Scientist: The target is a gamma-butyrobetaine hydroxylase-like N-terminal domain-containing protein from Pseudomonadota: MSEAPERIAVTNDRSDLRLTFAQGEPLTLSAHRLRAACKCAHCTRARIDNTFPATFEFLSITDVVPQGHFGINIAFSDGHARGIYPWSYLRAIAAA

The starting binder is a nanobody: EVQLVESGGGLVQAGGSLRLSCVASGITIEHDLMAWYRQPPGNERDWVATIFLEFPEYADSVKGRFTVSRDNAKNTLYLQMNSLEPEDTATYYCWDYEEDIWGQGTLVTVSS

Folding the sequences together gives this model.
């Protein structure tokens, strides 16, 4: 189900996003996994050009902003703030 | 120039179906987050559905009745609307997140 989480939290060290749902297991996604999965236009271009980083060092989540009713925007400590994550995409990232 | 053009609206009786189209030009929508919004008469614009890659999201009020989809070859976003209710009466707009552009809208009227 692509249902919105009941609660969205970032851990105290800002290394993980935690999603709590009314039903089912909570999800925990590291900043690293979220950043590596970013599909914004800039990251899409970087993948096409073979310039997307293979690894990310010591990322943290610097901001999480609701995006309408369908997802969140996430900003990272590397300065990347274009990340858009609909609820069903967050679940897909977690299941990978 | 980037443009979104909605079509497929019309008058339909409650319980009926319509399929809306949004044809994009000047951009390729395959990797964009795209959404449908609607504005009921005299009300604010409300979110209806979003599609990102193969992952749709729906407002609770339309879940199970509406389906958003995309045909990348035609550069077209669709909204299949089934089991229509009078409360679905609105002007329907498509929206592209990356460009922050809207279409001009297509009117859907559902009579009881």
């Amino acid at each position: 189900m692509s249902e919105a989480p009941e609660r969205i939290a970032v851990t105290n060290d800002r290394s993980d996003l935690r999603l709590t749902f009314a039903q089912g297991e909570p999800l925990t996604l590291s900043a690293h996994r979220l950043r590596a999965a970013c599909k914004c236009a800039h990251c899409t271009r970087a993948r096409i050009d073979n310039t997307f980083p293979a690894t990310f060092e010591f990322l943290s989540i610097t901001d999480v902003v609701p995006q309408g009713h369908f997802g969140i925007n996430i900003a990272f400590s590397d300065g990347h703030a274009r990340g858009i994550y609909p609820w069903s995409y967050l679940r897909a990232i977690a299941a990978a | 120039e980037v443009q979104l053009v909605e079509s497929g609206g019309g008058l339909v009786q409650a319980g009926g179906s319509l399929r809306l189209s949004c044809v994009a030009s000047g951009i390729t929508i395959e990797h964009d987050l795209m959404a449908w919004y609607r504005q009921p008469p005299g009300n604010e614009r409300d979110w209806v559905a979003t599609i990102f890659l193969e992952f749709p999201e729906y407002a609770d009020s339309v879940k199970g009745r509406f389906t958003v989809s995309r045909d990348n070859a035609k550069n077209t976003l669709y909204l299949q609307m089934n089991s229509l209710e009078p409360e679905d009466t609105a002007t329907y707009y498509c929206w592209d997140y990356e460009e922050d552009i809207w279409g001009q809208g297509t009117l859907v009227t559902v009579s009881s």

Where do they meet?

Colleague: The site includes the target's hydrophobic Phe70, Ile84, Pro86 and Tyr89, along with its charged Lys39 and Arg82. Numbering runs sequentially along each chain, with no antibody scheme. All structures and outcomes here are computed predictions, so real binding may differ.

Scientist: In the binder's CDR3, Tyr97 rests against target Ile84. What does Y97W do?

Colleague: It is predicted to be beneficial and gives us a new working design. Trp97 keeps that contact and adds target Gln67 and Asn73, while binder Glu98 gains a backbone hydrogen bond to target Arg82. The larger ring probably covers more surface.

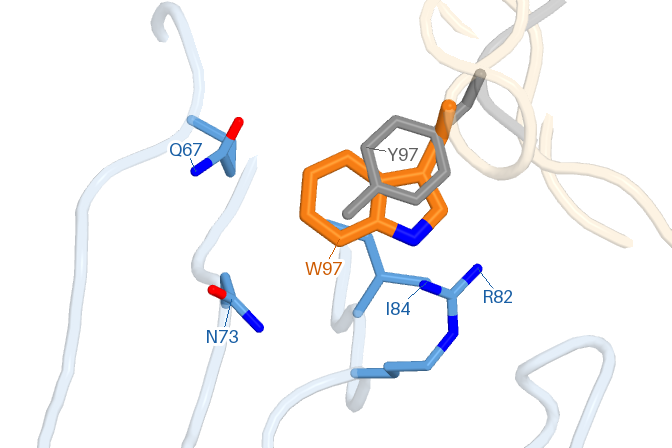
Y97W near target Gln67, Asn73, Arg82 and Ile84, with the old side chain gray, the new one orange and target residues blue. Only one of the repeated predictions is pictured each time, with dashes for its possible hydrogen bonds; only those that persist from model to model count as bonds in the text.

Scientist: Beside Trp97, binder Glu98 also hydrogen-bonds to the target's Ala41 backbone and forms a salt bridge with its Arg82. What about W97S with E98V?

Colleague: The pair is strongly disfavored by the calculation and is dropped. The model cannot place this binder reliably, perhaps because a large ring and a charge disappear together.

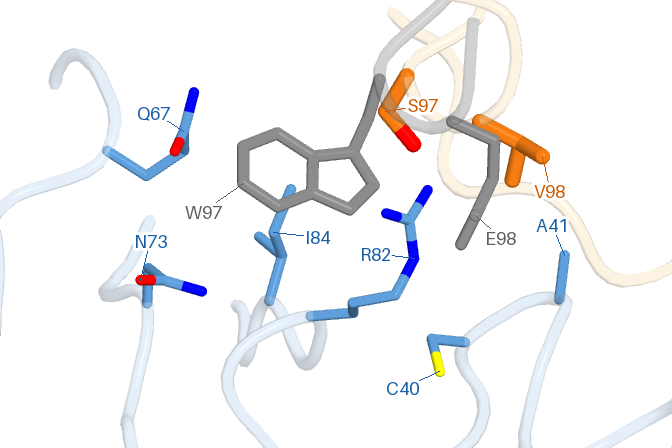
W97S and E98V with target Cys40, Ala41, Gln67, Asn73, Arg82 and Ile84.

Scientist: In CDR2, Leu53 touches target Lys39 and Tyr89. How does L53W fare?

Colleague: It outperforms the working design in silico and is kept. Trp53 lies against target Lys39 and Thr44 and hydrogen-bonds to the Lys39 backbone. Its broad ring and NH donor plausibly outweigh the lost tyrosine contact.

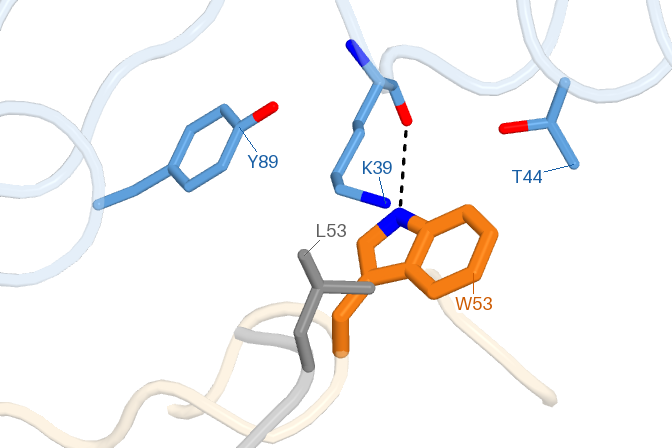
L53W with target Lys39, Thr44 and Tyr89.

Scientist: Binder Thr50, also in CDR2, contacts target Phe70. And T50S?

Colleague: That design is much less likely to bind, by the model, so threonine stays. Serine still meets Phe70, but binder Leu33, Trp95 and Trp97 lose target Pro86, Phe70 and Gln67, respectively. Threonine's methyl group may support the surrounding packing.

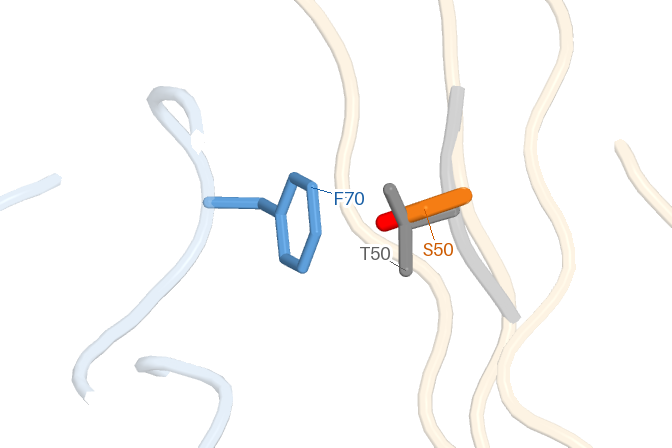
T50S with target Phe70.

Scientist: His31 in CDR1 grazes target Thr44, and Pro56 in CDR2 grazes target Ser88. What happens with H31F and P56T?

Colleague: The calculation favors them, and both join the working design. Phe31 settles against target Thr44 and Ile48, while Thr56 still only brushes Ser88. Added hydrophobic contact could explain the gain, but neither mutation is tested alone.

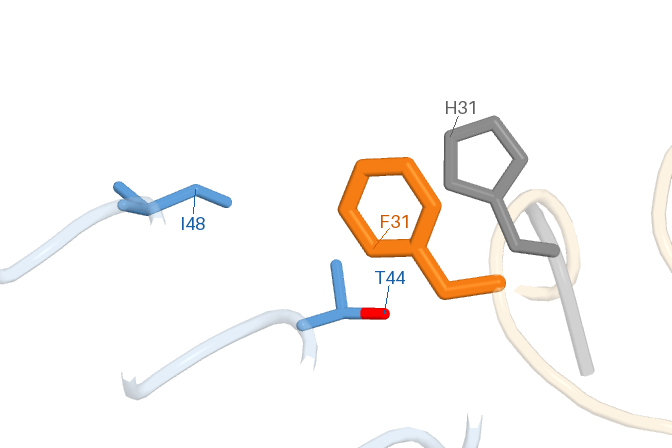
H31F with target Thr44 and Ile48.

Scientist: Glu57 in CDR2 touches target Phe70, Pro86 and Trp87, and hydrogen-bonds to the Trp87 and Ser88 backbones and the Ser88 side chain. What does E57L do?

Colleague: It is predicted to be neutral, and glutamate stays. Leucine keeps the packing without those bonds, and binder Trp97 gains a hydrogen bond to the target's Arg82 backbone. That, or leucine's easier burial, may offset the loss.

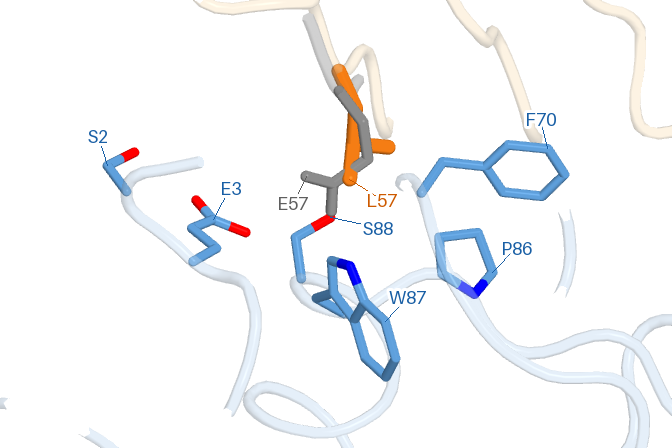
E57L with target Ser2, Glu3, Phe70, Pro86, Trp87 and Ser88.

Scientist: Phe52 in CDR2 sits among target Lys39, Ile84, Pro86 and Tyr89. How about F52Y?

Colleague: It underperforms badly in silico and is discarded. Tyrosine hydrogen-bonds to the target's Lys39 and Cys40 backbones but loses Tyr89, and binder Glu98 loses its bond to target Ala41. Accommodating the hydroxyl seems to cost more than the new bonds return.

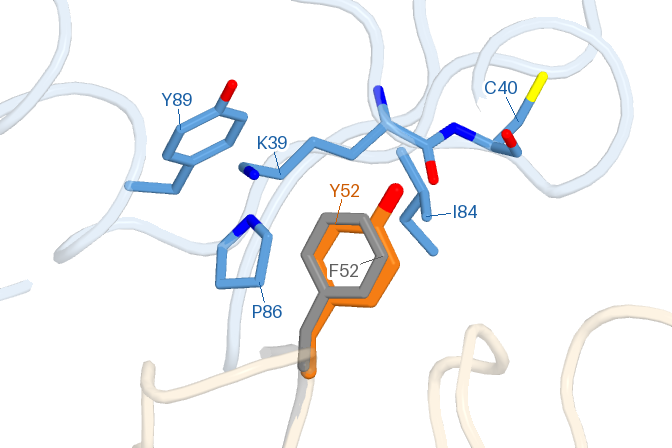
F52Y with target Lys39, Cys40, Ile84, Pro86 and Tyr89.

Scientist: Binder Phe31 leans on target Thr44 and Ile48. What follows from F31V?

Colleague: The calculation has no real preference, so phenylalanine remains. Valine touches target Ala41 instead, and binder framework Trp47 picks up target Gly68. This spot apparently accepts different hydrophobic shapes.

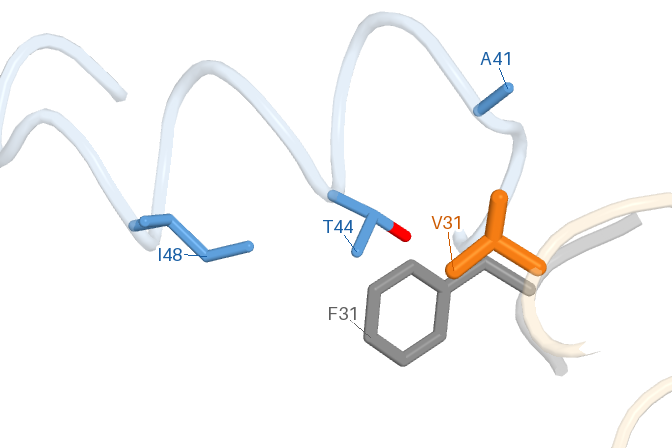
F31V with target Ala41, Thr44 and Ile48.

Scientist: Phe55 in CDR2 covers target Ser88, Tyr89 and Ala92, while Trp95 in CDR3 meets target Phe70. What about F55I with W95Y?

Colleague: Together they are predicted to be highly deleterious, and neither is kept. Ile55 shifts to target Phe70 and Pro86, and Tyr95 has no stable partner. Binder Leu33 and Glu57 lose target Pro86, and binder Phe52 loses target Tyr89. Either smaller side chain could be responsible.

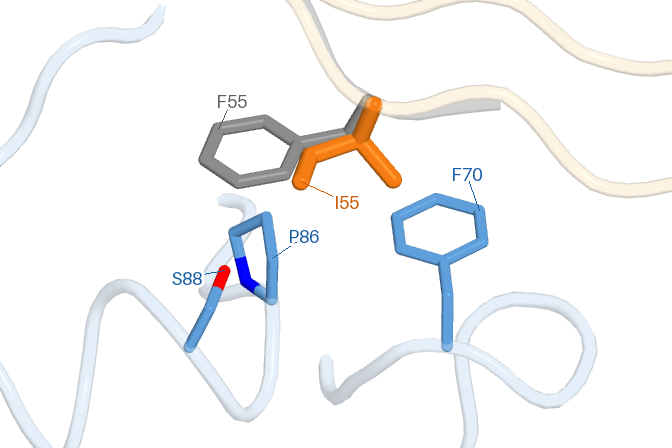
F55I with target Phe70, Pro86 and Ser88, the old binder overlaid on the new pose.

Scientist: Binder Trp53 contacts target Thr44 and Lys39, bonding to the latter's backbone. What does reverting it with W53L do now?

Colleague: The model makes binding far less likely, so tryptophan stays. Leucine retains only the Lys39 packing. Binder Phe52 and Phe55 lose target Tyr89 and Ala92, and binder Glu98 loses its bond to target Ala41, suggesting that tryptophan steadies the wider interface.

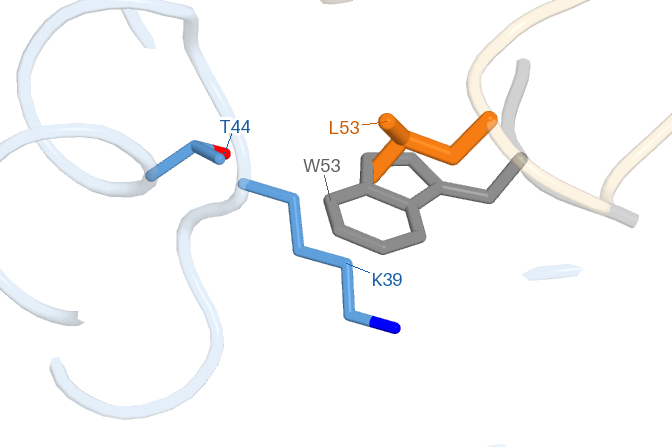
W53L with target Lys39 and Thr44.

Scientist: Glu99 in CDR3 makes no lasting contact with the target. And E99N?

Colleague: This design is more likely to bind, by the model, and becomes the working design. Asn99 has no consistent partner either, so the contacts don't explain the gain.

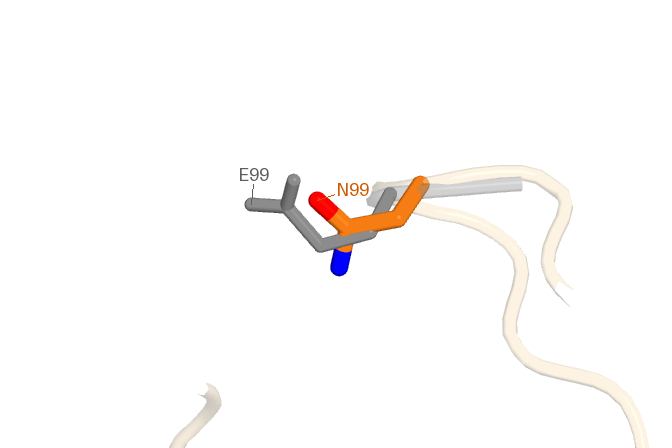
E99N, with no target residue near enough to draw.

Scientist: Leu33 in CDR1 nestles against target Phe70, Ile84 and Pro86. How does L33S do?

Colleague: The calculation strongly disfavors it, and leucine is retained. Serine only skims Ile84. Binder Phe52 loses target Tyr89, and binder Glu57 loses target Pro86 and its Trp87 bond. Binder Trp97 gains a hydrogen bond to target Gln67, but the small polar replacement probably leaves a hydrophobic gap.

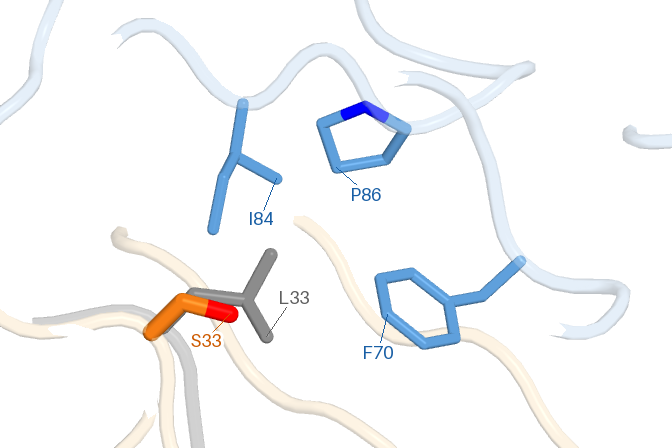
L33S with target Phe70, Ile84 and Pro86.

Scientist: Binder Glu98 has its bonds to target Ala41 and Arg82. What does E98A do?

Colleague: It is predicted to be deleterious and is not adopted. Alanine holds no steady contact, although binder Trp97 again bonds to target Gln67. Losing the salt bridge and hydrogen bonds is the likely cost.

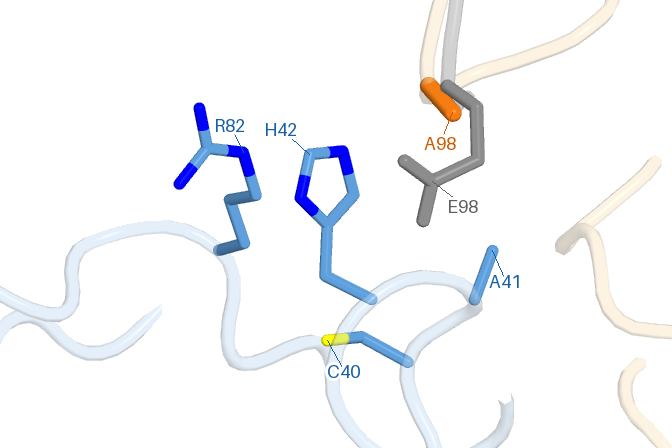
E98A with target Cys40, Ala41, His42 and Arg82.

Scientist: Back at binder Leu33, against target Phe70, Ile84 and Pro86, what about L33Y?

Colleague: It underperforms by a wide margin in silico, so leucine stays. Tyrosine reaches target Gln67 and bonds to the Gly68 backbone but leaves Pro86. Binder Trp47 and Phe52 lose target Phe70 and Tyr89, while binder Phe55 trades target Ser88 for Pro86. Taken with serine, this suggests a space suited to a medium-sized hydrophobic residue.

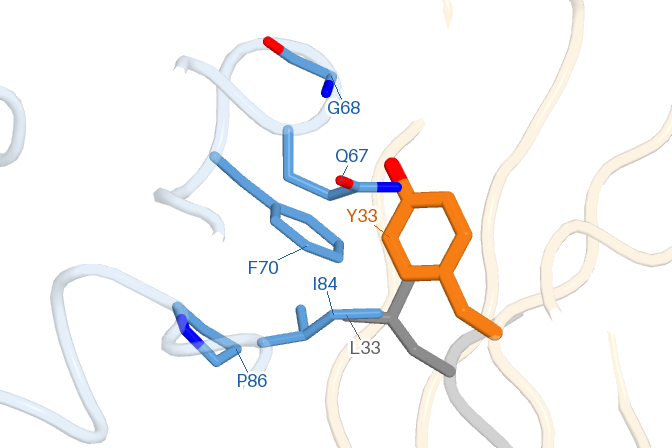
L33Y with target Gln67, Gly68, Phe70, Ile84 and Pro86.

Scientist: Binder Phe55 lies along target Ser88, Tyr89 and Ala92. What happens with F55N?

Colleague: It is heavily disfavored by the calculation and set aside. Asparagine bonds to Ser88 and touches Tyr89 but misses Ala92, and binder Phe52 loses target Tyr89. Even a new salt bridge from binder Glu54 to target Lys39 apparently cannot replace the ring's packing.

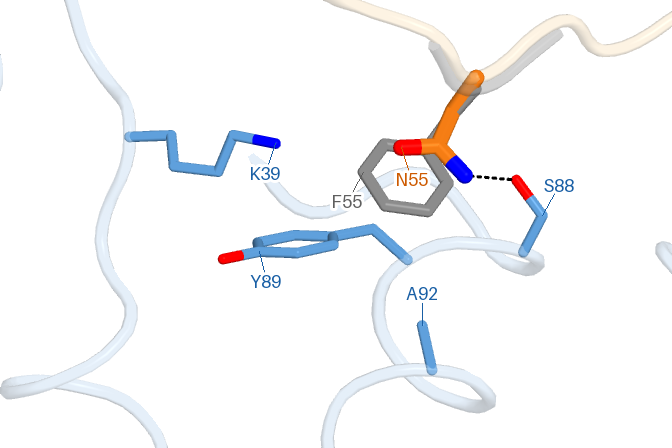
F55N with target Lys39, Ser88, Tyr89 and Ala92.

Scientist: Binder Phe55 covers that same helix, and binder Trp97 spans target Gln67, Asn73, Arg82 and Ile84. What about F55R with W97L?

Colleague: The design is far less likely to bind, by the model, and both mutations are dropped. No dependable arrangement emerges. Removing two aromatic contacts may be why, though their shares cannot be separated.

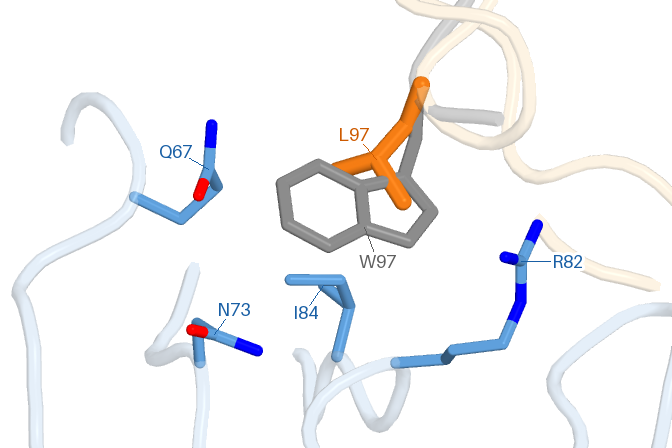
W97L with target Gln67, Asn73, Arg82 and Ile84.

Scientist: Which design comes out best overall?

Colleague: The one carrying H31F, L53W, P56T, Y97W and E99N. It far outperforms the start in silico, with a confidently predicted interface: EVQLVESGGGLVQAGGSLRLSCVASGITIEFDLMAWYRQPPGNERDWVATIFWEFTEYADSVKGRFTVSRDNAKNTLYLQMNSLEPEDTATYYCWDWENDIWGQGTLVTVSS

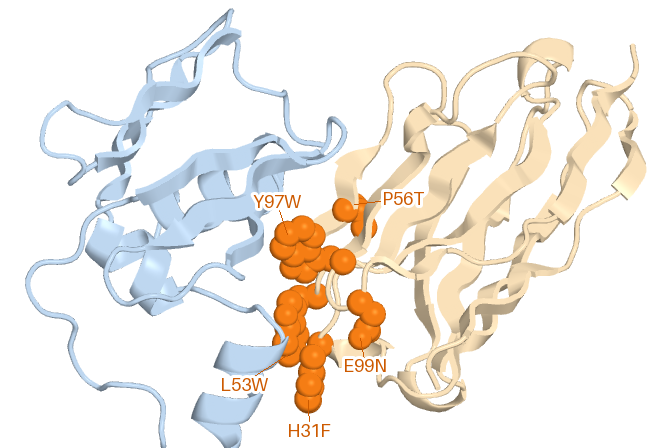
The final complex, with the target pale blue, the binder pale orange and side chains that differ from the start as orange spheres.

Scientist: So what does this target want from a binder?

Colleague: The predictions favor closely fitted packing over target Phe70, Ile84, Pro86 and Tyr89, supplied by binder Leu33, Thr50, Phe52 and Phe55, with Trp47 and Trp95 alongside. They favor tryptophan at binder position 53, against target Lys39, and at 97, against target Gln67 and Asn73, plus glutamate at 98 facing target Arg82. Binder position 31 accepts phenylalanine or valine, 57 accepts glutamate or leucine, and 99 prefers asparagine to glutamate for unclear reasons. The predictions argue against shrinking the binder's core side chains or placing tyrosine at 33 or 52, even when new hydrogen bonds appear.